Researcher: The target is a tRNA methyltransferase from Jeotgalibacillus.

Target sequence: MKWLQTFVNTKLHQLSAEELRRYAAPFDLKLTNRESEILARLLKQDKIDFFNEKERALLFKRVEGVIGTARARKLETIVQTFLQENKL

Starting minibinder: SSDLLEERLQALARSPEGDEAALDYLVRYPLMIEALRQAGFTEEEREEIRRRWLAGPPAVETLLAVVEATGDEEKARRFREIFEKRERAWRAN

Here is the predicted structure of the unmutated complex.
């Protein structure tokens, strides 16, 4: 596993609710305080490998349950584009 | 490609701002890739833009200069509109 993949996973697992709200805003994703608290807990508890397709799909399914299908799909598309563009 | 991004993030993580600078760059990076796609740049054009961008100074905003240097005025205009909107949102939070 490259340093990049470890760095991304580590930082995602450590994101606070406040950081999630801050970083989501430029994506046009308005998270409520409650939504961000639940998502932060999910990321800390699951410790998913963001670069494993099956683990990532399960994560976005749980994200969908918190923020709804439209917002979850938007985020998943942005992430998928990033991974494809960087051949990850 | 991913090697260049990794080198950029490692360099930022070693800077005085540390992991915070590297994380900010990492979060903004996919926004910039999406903005290039939304502006209409092809996969080949985006790959060249990204290469030039990652070879330059370690500031995300230098991407705008790289895009304007392509000479495609309409795509550069669309990109600038998207970029400026997202930078405003970033600064407001």
């Amino acid at each position: 596993m490259k340093w990049l993949q470890t760095f991304v996973n580590t930082k995602l697992h450590q994101l606070s609710a406040e950081e999630l709200r801050r970083y989501a805003a430029p994506f046009d994703l308005k998270l409520t305080n409650r939504e961000s608290e639940i998502l932060a807990r999910l990321l800390k508890q699951d410790k998913i490998d963001f670069f494993n397709e099956k683990e990532r799909a399960l994560l976005f399914k749980r994200v969908e349950g918190v923020i709804g299908t439209a917002r979850a799909r938007k985020l998943e598309t942005i992430v998928q584009t990033f991974l494809q563009e960087n051949k990850l | 490609s991913s090697d260049l991004l990794e080198e950029r993030l490692q360099a930022l993580a070693r800077s005085p701002e540390g992991d915070e600078a590297a994380l900010d760059y990492l979060v903004r990076y996919p926004l910039m890739i999406e903005a290039l796609r939304q502006a209409g740049f092809t996969e080949e054009e985006r790959e060249e833009i990204r290469r030039r961008w990652l070879a330059g100074p370690p500031a995300v905003e230098t991407l705008l200069a790289v895009v304007e240097a392509t000479g495609d005025e309409e795509k550069a205009r669309r990109f600038r509109e998207i970029f400026e909107k997202r930078e405003r949102a970033w600064r407001a939070n």

Modeller: Every structure and binding change discussed here is a computed prediction, not an observation.

Researcher: If I introduce Ser1→Leu + Leu31→Trp into the binder, does binding go down?

Modeller: No, predicted binding holds steady, so the starting design remains the parent. Leu1 only grazes the target, as serine does. Trp31, in helix 2, rests on target Pro26 and Phe27 just like leucine, so the larger side chain finds no new partner.

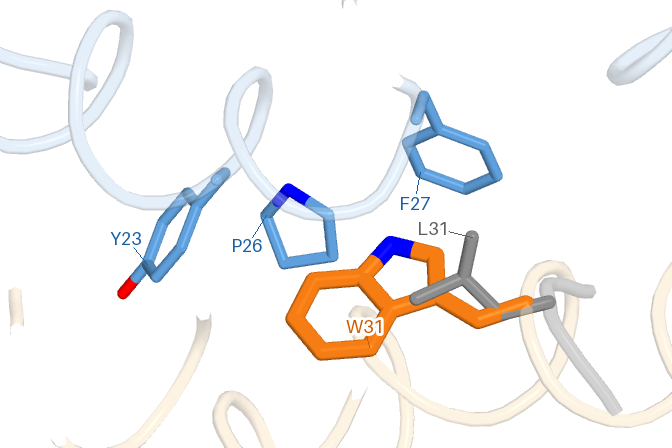
Leu31→Trp, with the old side chain gray, the new one orange, and target Tyr23, Pro26 and Phe27 blue. Each close-up shows one of several predicted models, with close polar atoms joined by dashes; a bond that most other predictions lack is treated as absent in the text.

Researcher: Is Ala22→Trp + Glu47→Gln something I'd regret ordering?

Modeller: Probably; predicted binding gets far worse, and no reliable complex emerges. In the parent, Ala22 sits against target Phe7, while Glu47 in helix 3 hardly reaches the target. Tryptophan may be too large for alanine's space, though neither edit is tested alone.

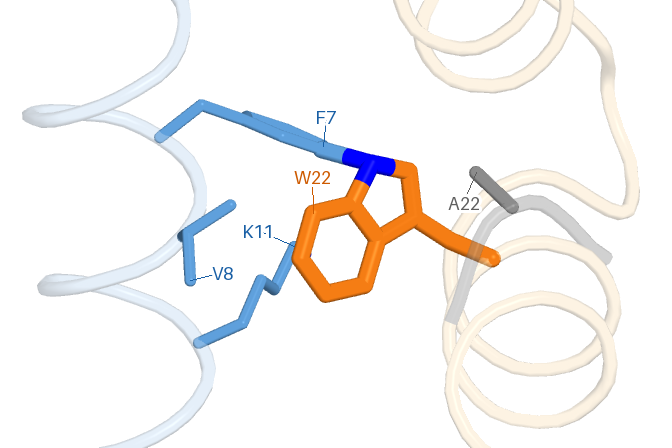
Ala22→Trp with target Phe7, Val8 and Lys11.

Researcher: I'm tempted to drop Asp19→Ala from the panel. Would I miss a better binder?

Modeller: No, drop it; predicted binding declines sharply, and the binder's placement becomes uncertain. Asp19 in helix 2 forms a salt bridge with target Lys11. Alanine cannot, which suggests that this charge pair anchors the interface.

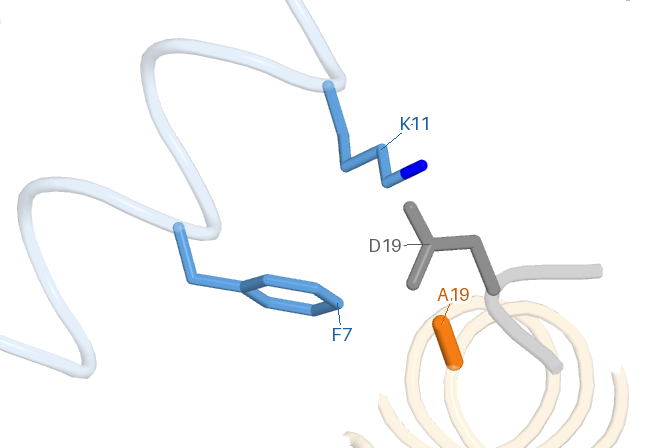
Asp19→Ala with target Phe7 and Lys11.

Researcher: What happens when the binder carries Asp24→Glu + Ala89→Leu?

Modeller: Predicted binding improves, making this the parent. Both original residues only skim the target. The longer Glu24 reaches a salt bridge with target Arg22, and Leu89 in helix 5 covers target Pro26. Either could explain the gain, which comes despite binder Arg50 losing its bridge to target Glu85.

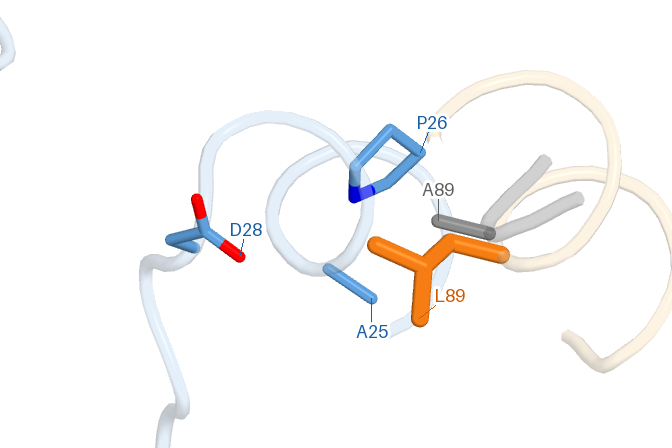
Ala89→Leu with target Ala25, Pro26 and Asp28.

Researcher: So if I add Ser2→Asp + Ala59→Asp, does binding go down?

Modeller: Yes, it is predicted to drop. Ser2 in helix 1 lies against target Asn86 and Leu88, whereas aspartate merely brushes the former. Loop position 59 has no lasting target contact either way. A charge may be unwelcome beside the target's nonpolar Leu88.

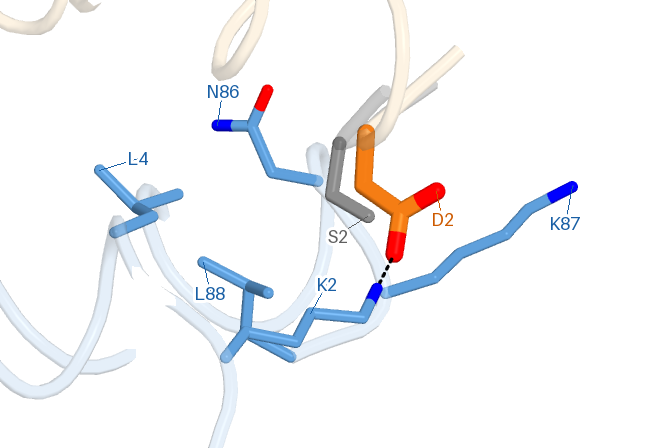
Ser2→Asp with target Lys2, Asn86 and Leu88.

Researcher: Would I regret ordering Ser2→Trp?

Modeller: Probably; modelled binding gets worse. Tryptophan keeps serine's partners, adds target Met1, Leu4, Phe51, Phe82 and Leu83, and hydrogen-bonds to the backbone of target Asn86. These richer contacts don't explain the decline.

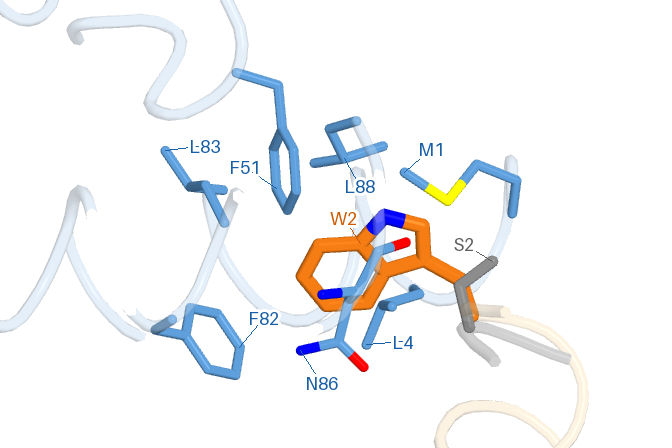
Ser2→Trp with target Met1, Leu4, Phe51, Phe82 and Asn86.

Researcher: Would skipping Leu26→Glu + Pro30→Ile mean missing a better binder?

Modeller: No, predicted binding declines. In helix 2, position 26 leaves target Phe7 and Val8 for Phe82 and a hydrogen bond to Asn86. Ile30 adds target Phe27 and Glu85, but binder Leu5 and Tyr29 lose target Phe82. Putting a carboxylate among nonpolar groups is a plausible cost.

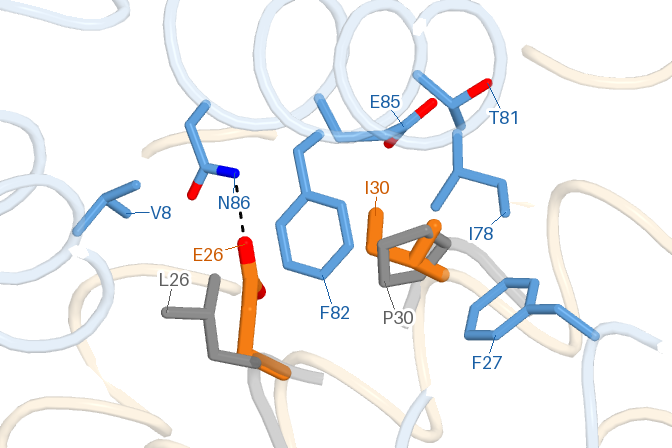
Leu26→Glu + Pro30→Ile with target Val8, Phe27, Phe82 and Asn86.

Researcher: What happens to binding with Leu9→Trp + Ile33→His?

Modeller: It is expected to deteriorate badly, with no dependable bound arrangement. In the parent, Leu9 meets target Trp3 and Ile33 meets target Glu85. Extra bulk at the first or polarity at the second could be responsible.

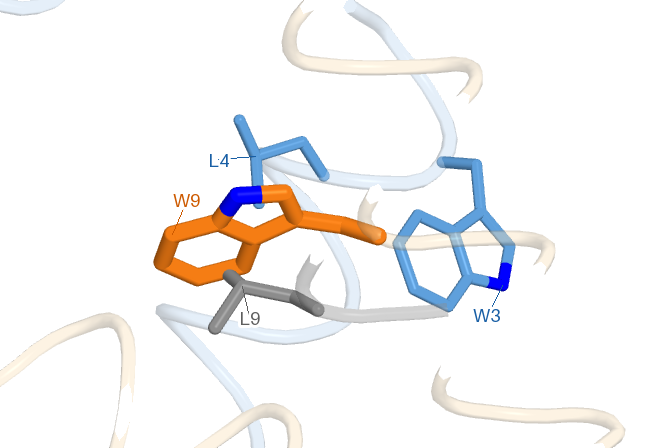
Leu9→Trp with target Trp3 and Leu4.

Researcher: If I introduce Gln10→Trp + Glu24→Arg, does binding fall?

Modeller: Yes, predicted binding drops. Position 10 in helix 1 touches target Trp3 either way. Arg24 gives up the salt bridge to target Arg22 and only grazes target Tyr23, so the charge reversal looks the likelier cause.

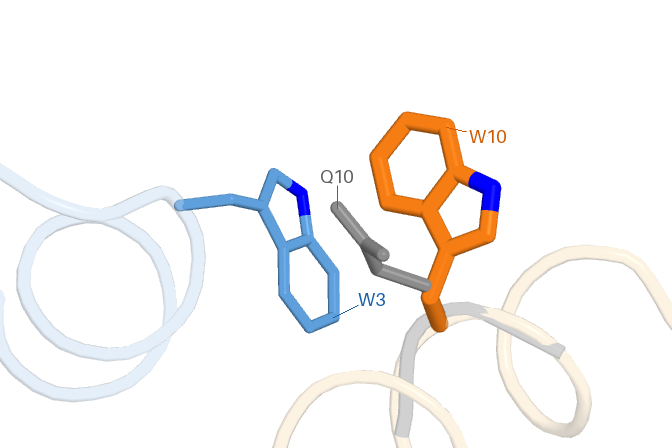
Gln10→Trp with target Trp3.

Researcher: Is Leu5→Ser + Trp90→Phe an order I'd regret?

Modeller: Probably; computed binding gets much worse, and the binder cannot be placed reliably. The parent's Leu5 rests on target Phe82, and its Trp90 on target Tyr23 and Pro26. Both edits shed nonpolar surface, and small, polar serine seems the harsher replacement.

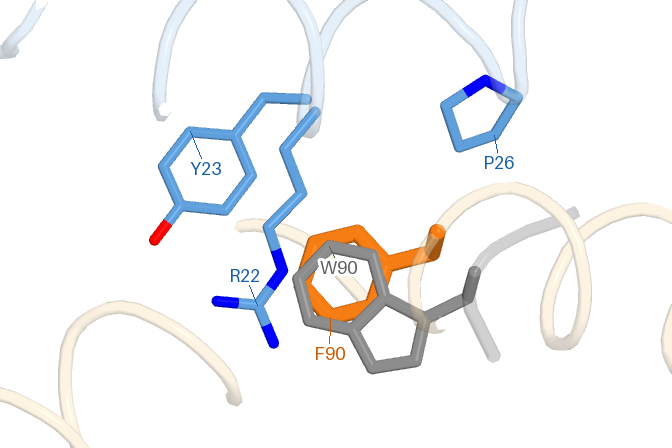
Trp90→Phe with target Arg22, Tyr23 and Pro26.

Researcher: I'm tempted to drop Leu26→Val + Leu31→Ile. Would I miss anything?

Modeller: No, predicted binding declines steeply. Ile31 retains target Pro26 and Phe27, but the shorter Val26 scarcely reaches target Phe7 and Val8. Binder Glu6 also loses its hydrogen bond to target Leu4's backbone. Position 26 may need leucine's reach, and both replacements are beta-branched, which helices tend to disfavor.

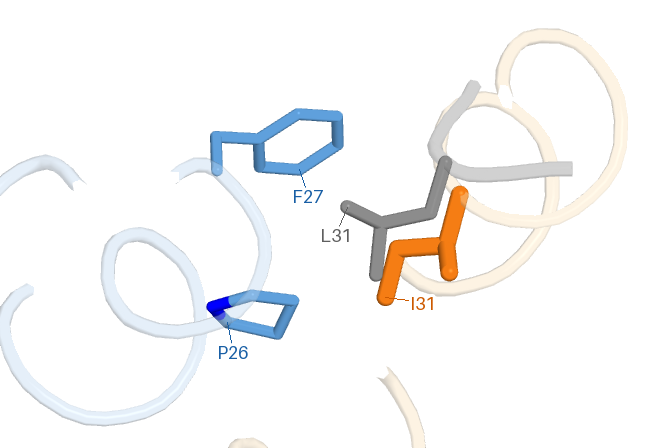
Leu31→Ile with target Pro26 and Phe27.

Researcher: What happens when the binder carries Trp90→Leu?

Modeller: Predicted binding improves, and this becomes the parent. Leu90 keeps target Tyr23 and Pro26, adds contact with target Arg22, and hydrogen-bonds to it through its own backbone. Binder Arg50 regains its bridge to target Glu85. The smaller side chain may let helix 5 settle closer.

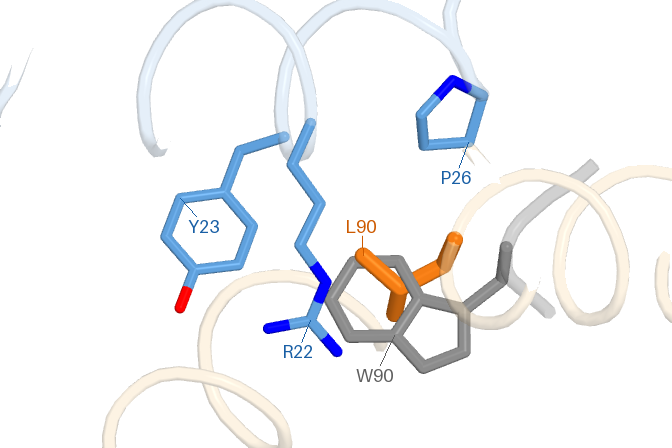
Trp90→Leu with target Arg22, Tyr23 and Pro26.

Researcher: So if I introduce Ser2→Ala + Pro30→Val, does binding go down?

Modeller: No, predicted binding rises greatly, so both edits join the parent. Ala2 keeps target Leu88 and trades a hydrogen bond to target Lys2 for contact with target Met1, whose backbone now bonds to binder Glu6. Val30 touches target Phe27 and Phe82, as proline does. Alanine favors helices, and replacing proline restores a backbone NH, so steadier helices may contribute, though the edits' shares are unknown.

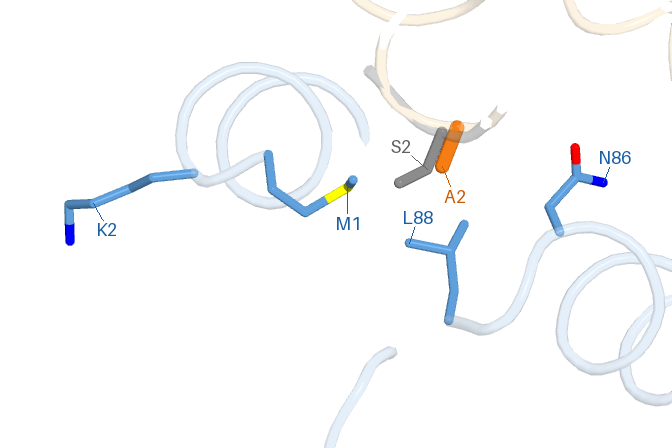
Ser2→Ala with target Met1, Lys2 and Leu88.

Researcher: Would I regret ordering Arg86→Leu?

Modeller: Probably; predicted binding gets worse. Both side chains reach target Pro26 from helix 5. Elsewhere, binder Glu20 loses its salt bridge to target Arg22, and binder Arg28 approaches that same positive charge, suggesting an indirect electrostatic cost.

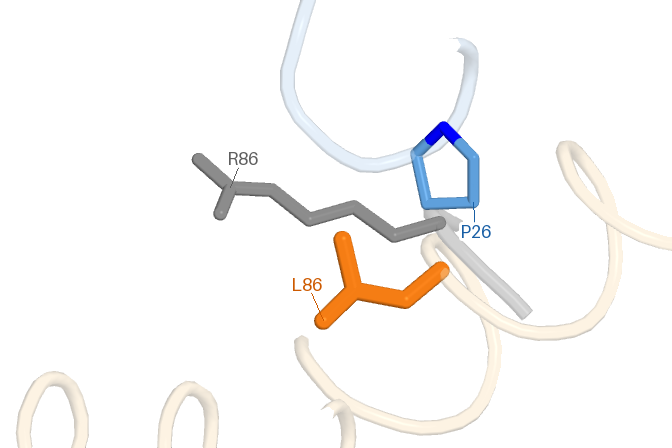
Arg86→Leu with target Pro26.

Researcher: If I leave out Arg37→Asn, am I missing a better binder?

Modeller: No, it is predicted to bind about the same, and the parent stays. Arg37 in helix 2 lies on target Thr81 and pairs with target Glu85, while asparagine hardly reaches either. Binder Arg46 and Arg50 also pair with that glutamate, perhaps making this bridge dispensable.

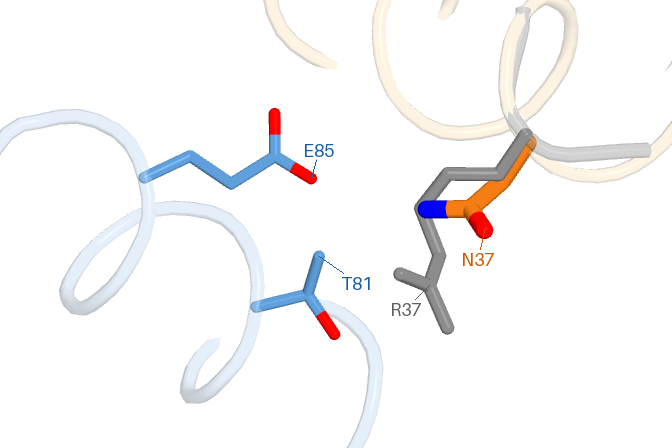
Arg37→Asn with target Thr81 and Glu85.

Researcher: What happens with Leu5→Gly + Tyr29→Arg?

Modeller: Modelled binding deteriorates severely. Both positions lose target Phe82, although Arg29 hydrogen-bonds to target Asn86 and the Glu85 backbone. Polar bonds apparently don't replace that nonpolar cover, and glycine may also loosen helix 1.

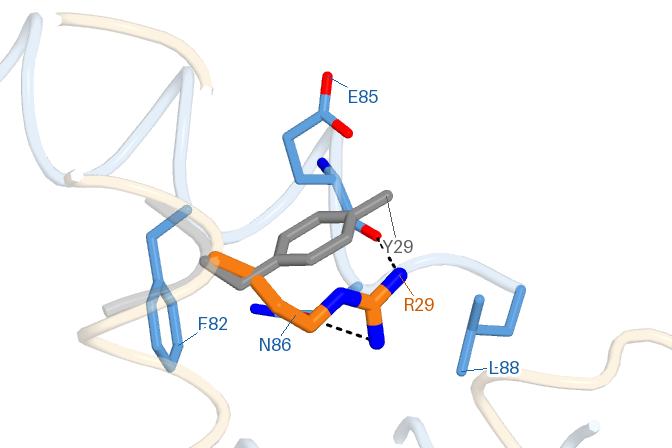
Tyr29→Arg with target Phe82, Glu85 and Asn86.

Researcher: If I introduce Leu9→Tyr + Arg86→Trp, does binding go down?

Modeller: Yes, predicted binding drops sharply. Tyr9 extends from target Trp3 to Leu4 and Phe7, and Trp86 adds a hydrogen bond to target Pro26's backbone. However, binder Ala2 loses target Met1 and Leu88, and binder Ala13 loses target Trp3. The added bulk may displace helix 1, consistent with the trial containing Trp9.

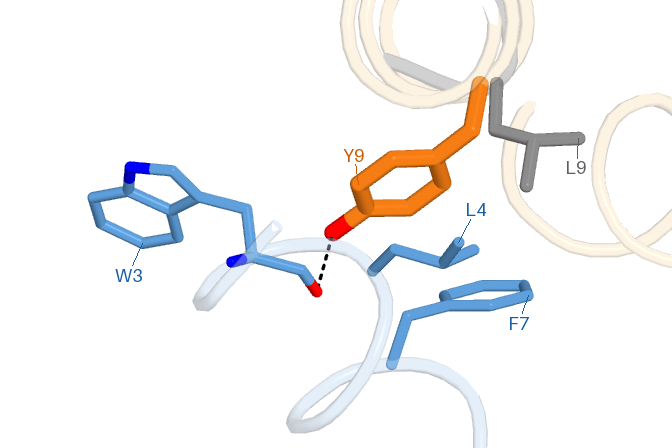
Leu9→Tyr with target Trp3, Leu4 and Phe7.

Researcher: Is Leu26→Phe + Tyr29→Arg something I'd regret ordering?

Modeller: Probably; predicted binding gets far worse. Phe26 keeps target Phe82, leucine's partner in this parent, and adds target Val8. Arg29 still bonds to target Asn86, but it and binder Leu5 lose target Phe82. Both Arg29 trials hint that tyrosine's ring matters, though neither isolates it.

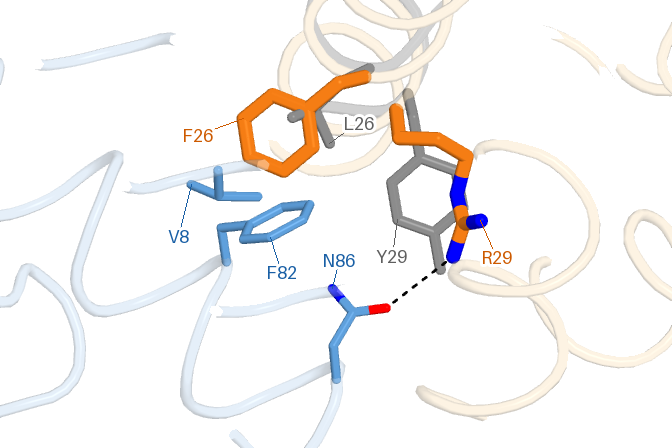
Leu26→Phe + Tyr29→Arg with target Val8, Phe82 and Asn86.

Researcher: Which design is best overall?

Modeller: The one carrying Ser2→Ala + Asp24→Glu + Pro30→Val + Ala89→Leu + Trp90→Leu. It is predicted to bind far better than the start, with a confidently modelled interface.

Its sequence: SADLLEERLQALARSPEGDEAALEYLVRYVLMIEALRQAGFTEEEREEIRRRWLAGPPAVETLLAVVEATGDEEKARRFREIFEKRERLLRAN

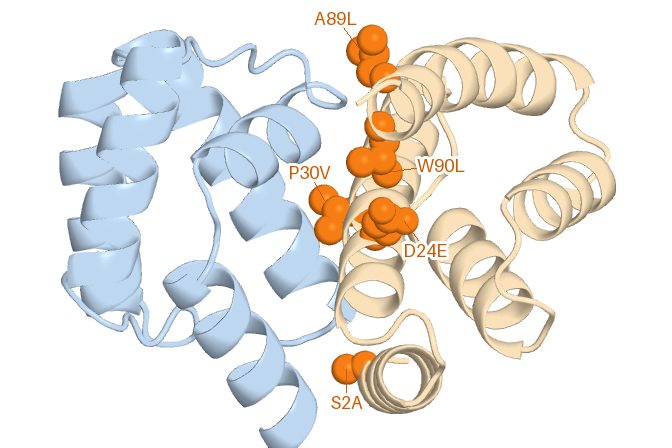
The final complex, with the target pale blue, the binder pale orange and side chains differing from the start as orange spheres.

Researcher: What does this target want from a binder?

Modeller: The predictions favor nonpolar cover, mostly of moderate size, over its aromatic residues. Binder Leu5, Leu26, Tyr29, Val30 and Ile33 surround target Phe82, with Val30 also reaching target Phe27. Binder Leu9 meets target Trp3, and binder Ala22 meets target Phe7. The favored design has a small Ala2, with Glu6 bonding to the target's N-terminal backbone, and leucines at 89 and 90 against the target's Arg22 to Pro26 stretch.

They also favor acids facing the target's bases: binder Asp19 at target Lys11, and binder Glu20 and Glu24 at target Arg22. Binder positions 1, 31 and 37 appear more tolerant.

They argue against removing Asp19, putting large aromatics at 2, 9 or 22, shrinking Leu5, placing charge at 26 or 29, reversing it at 24, or using leucine at 86. Many of these lessons rest on paired edits, so they are tentative, and extra contacts alone don't ensure better predicted binding.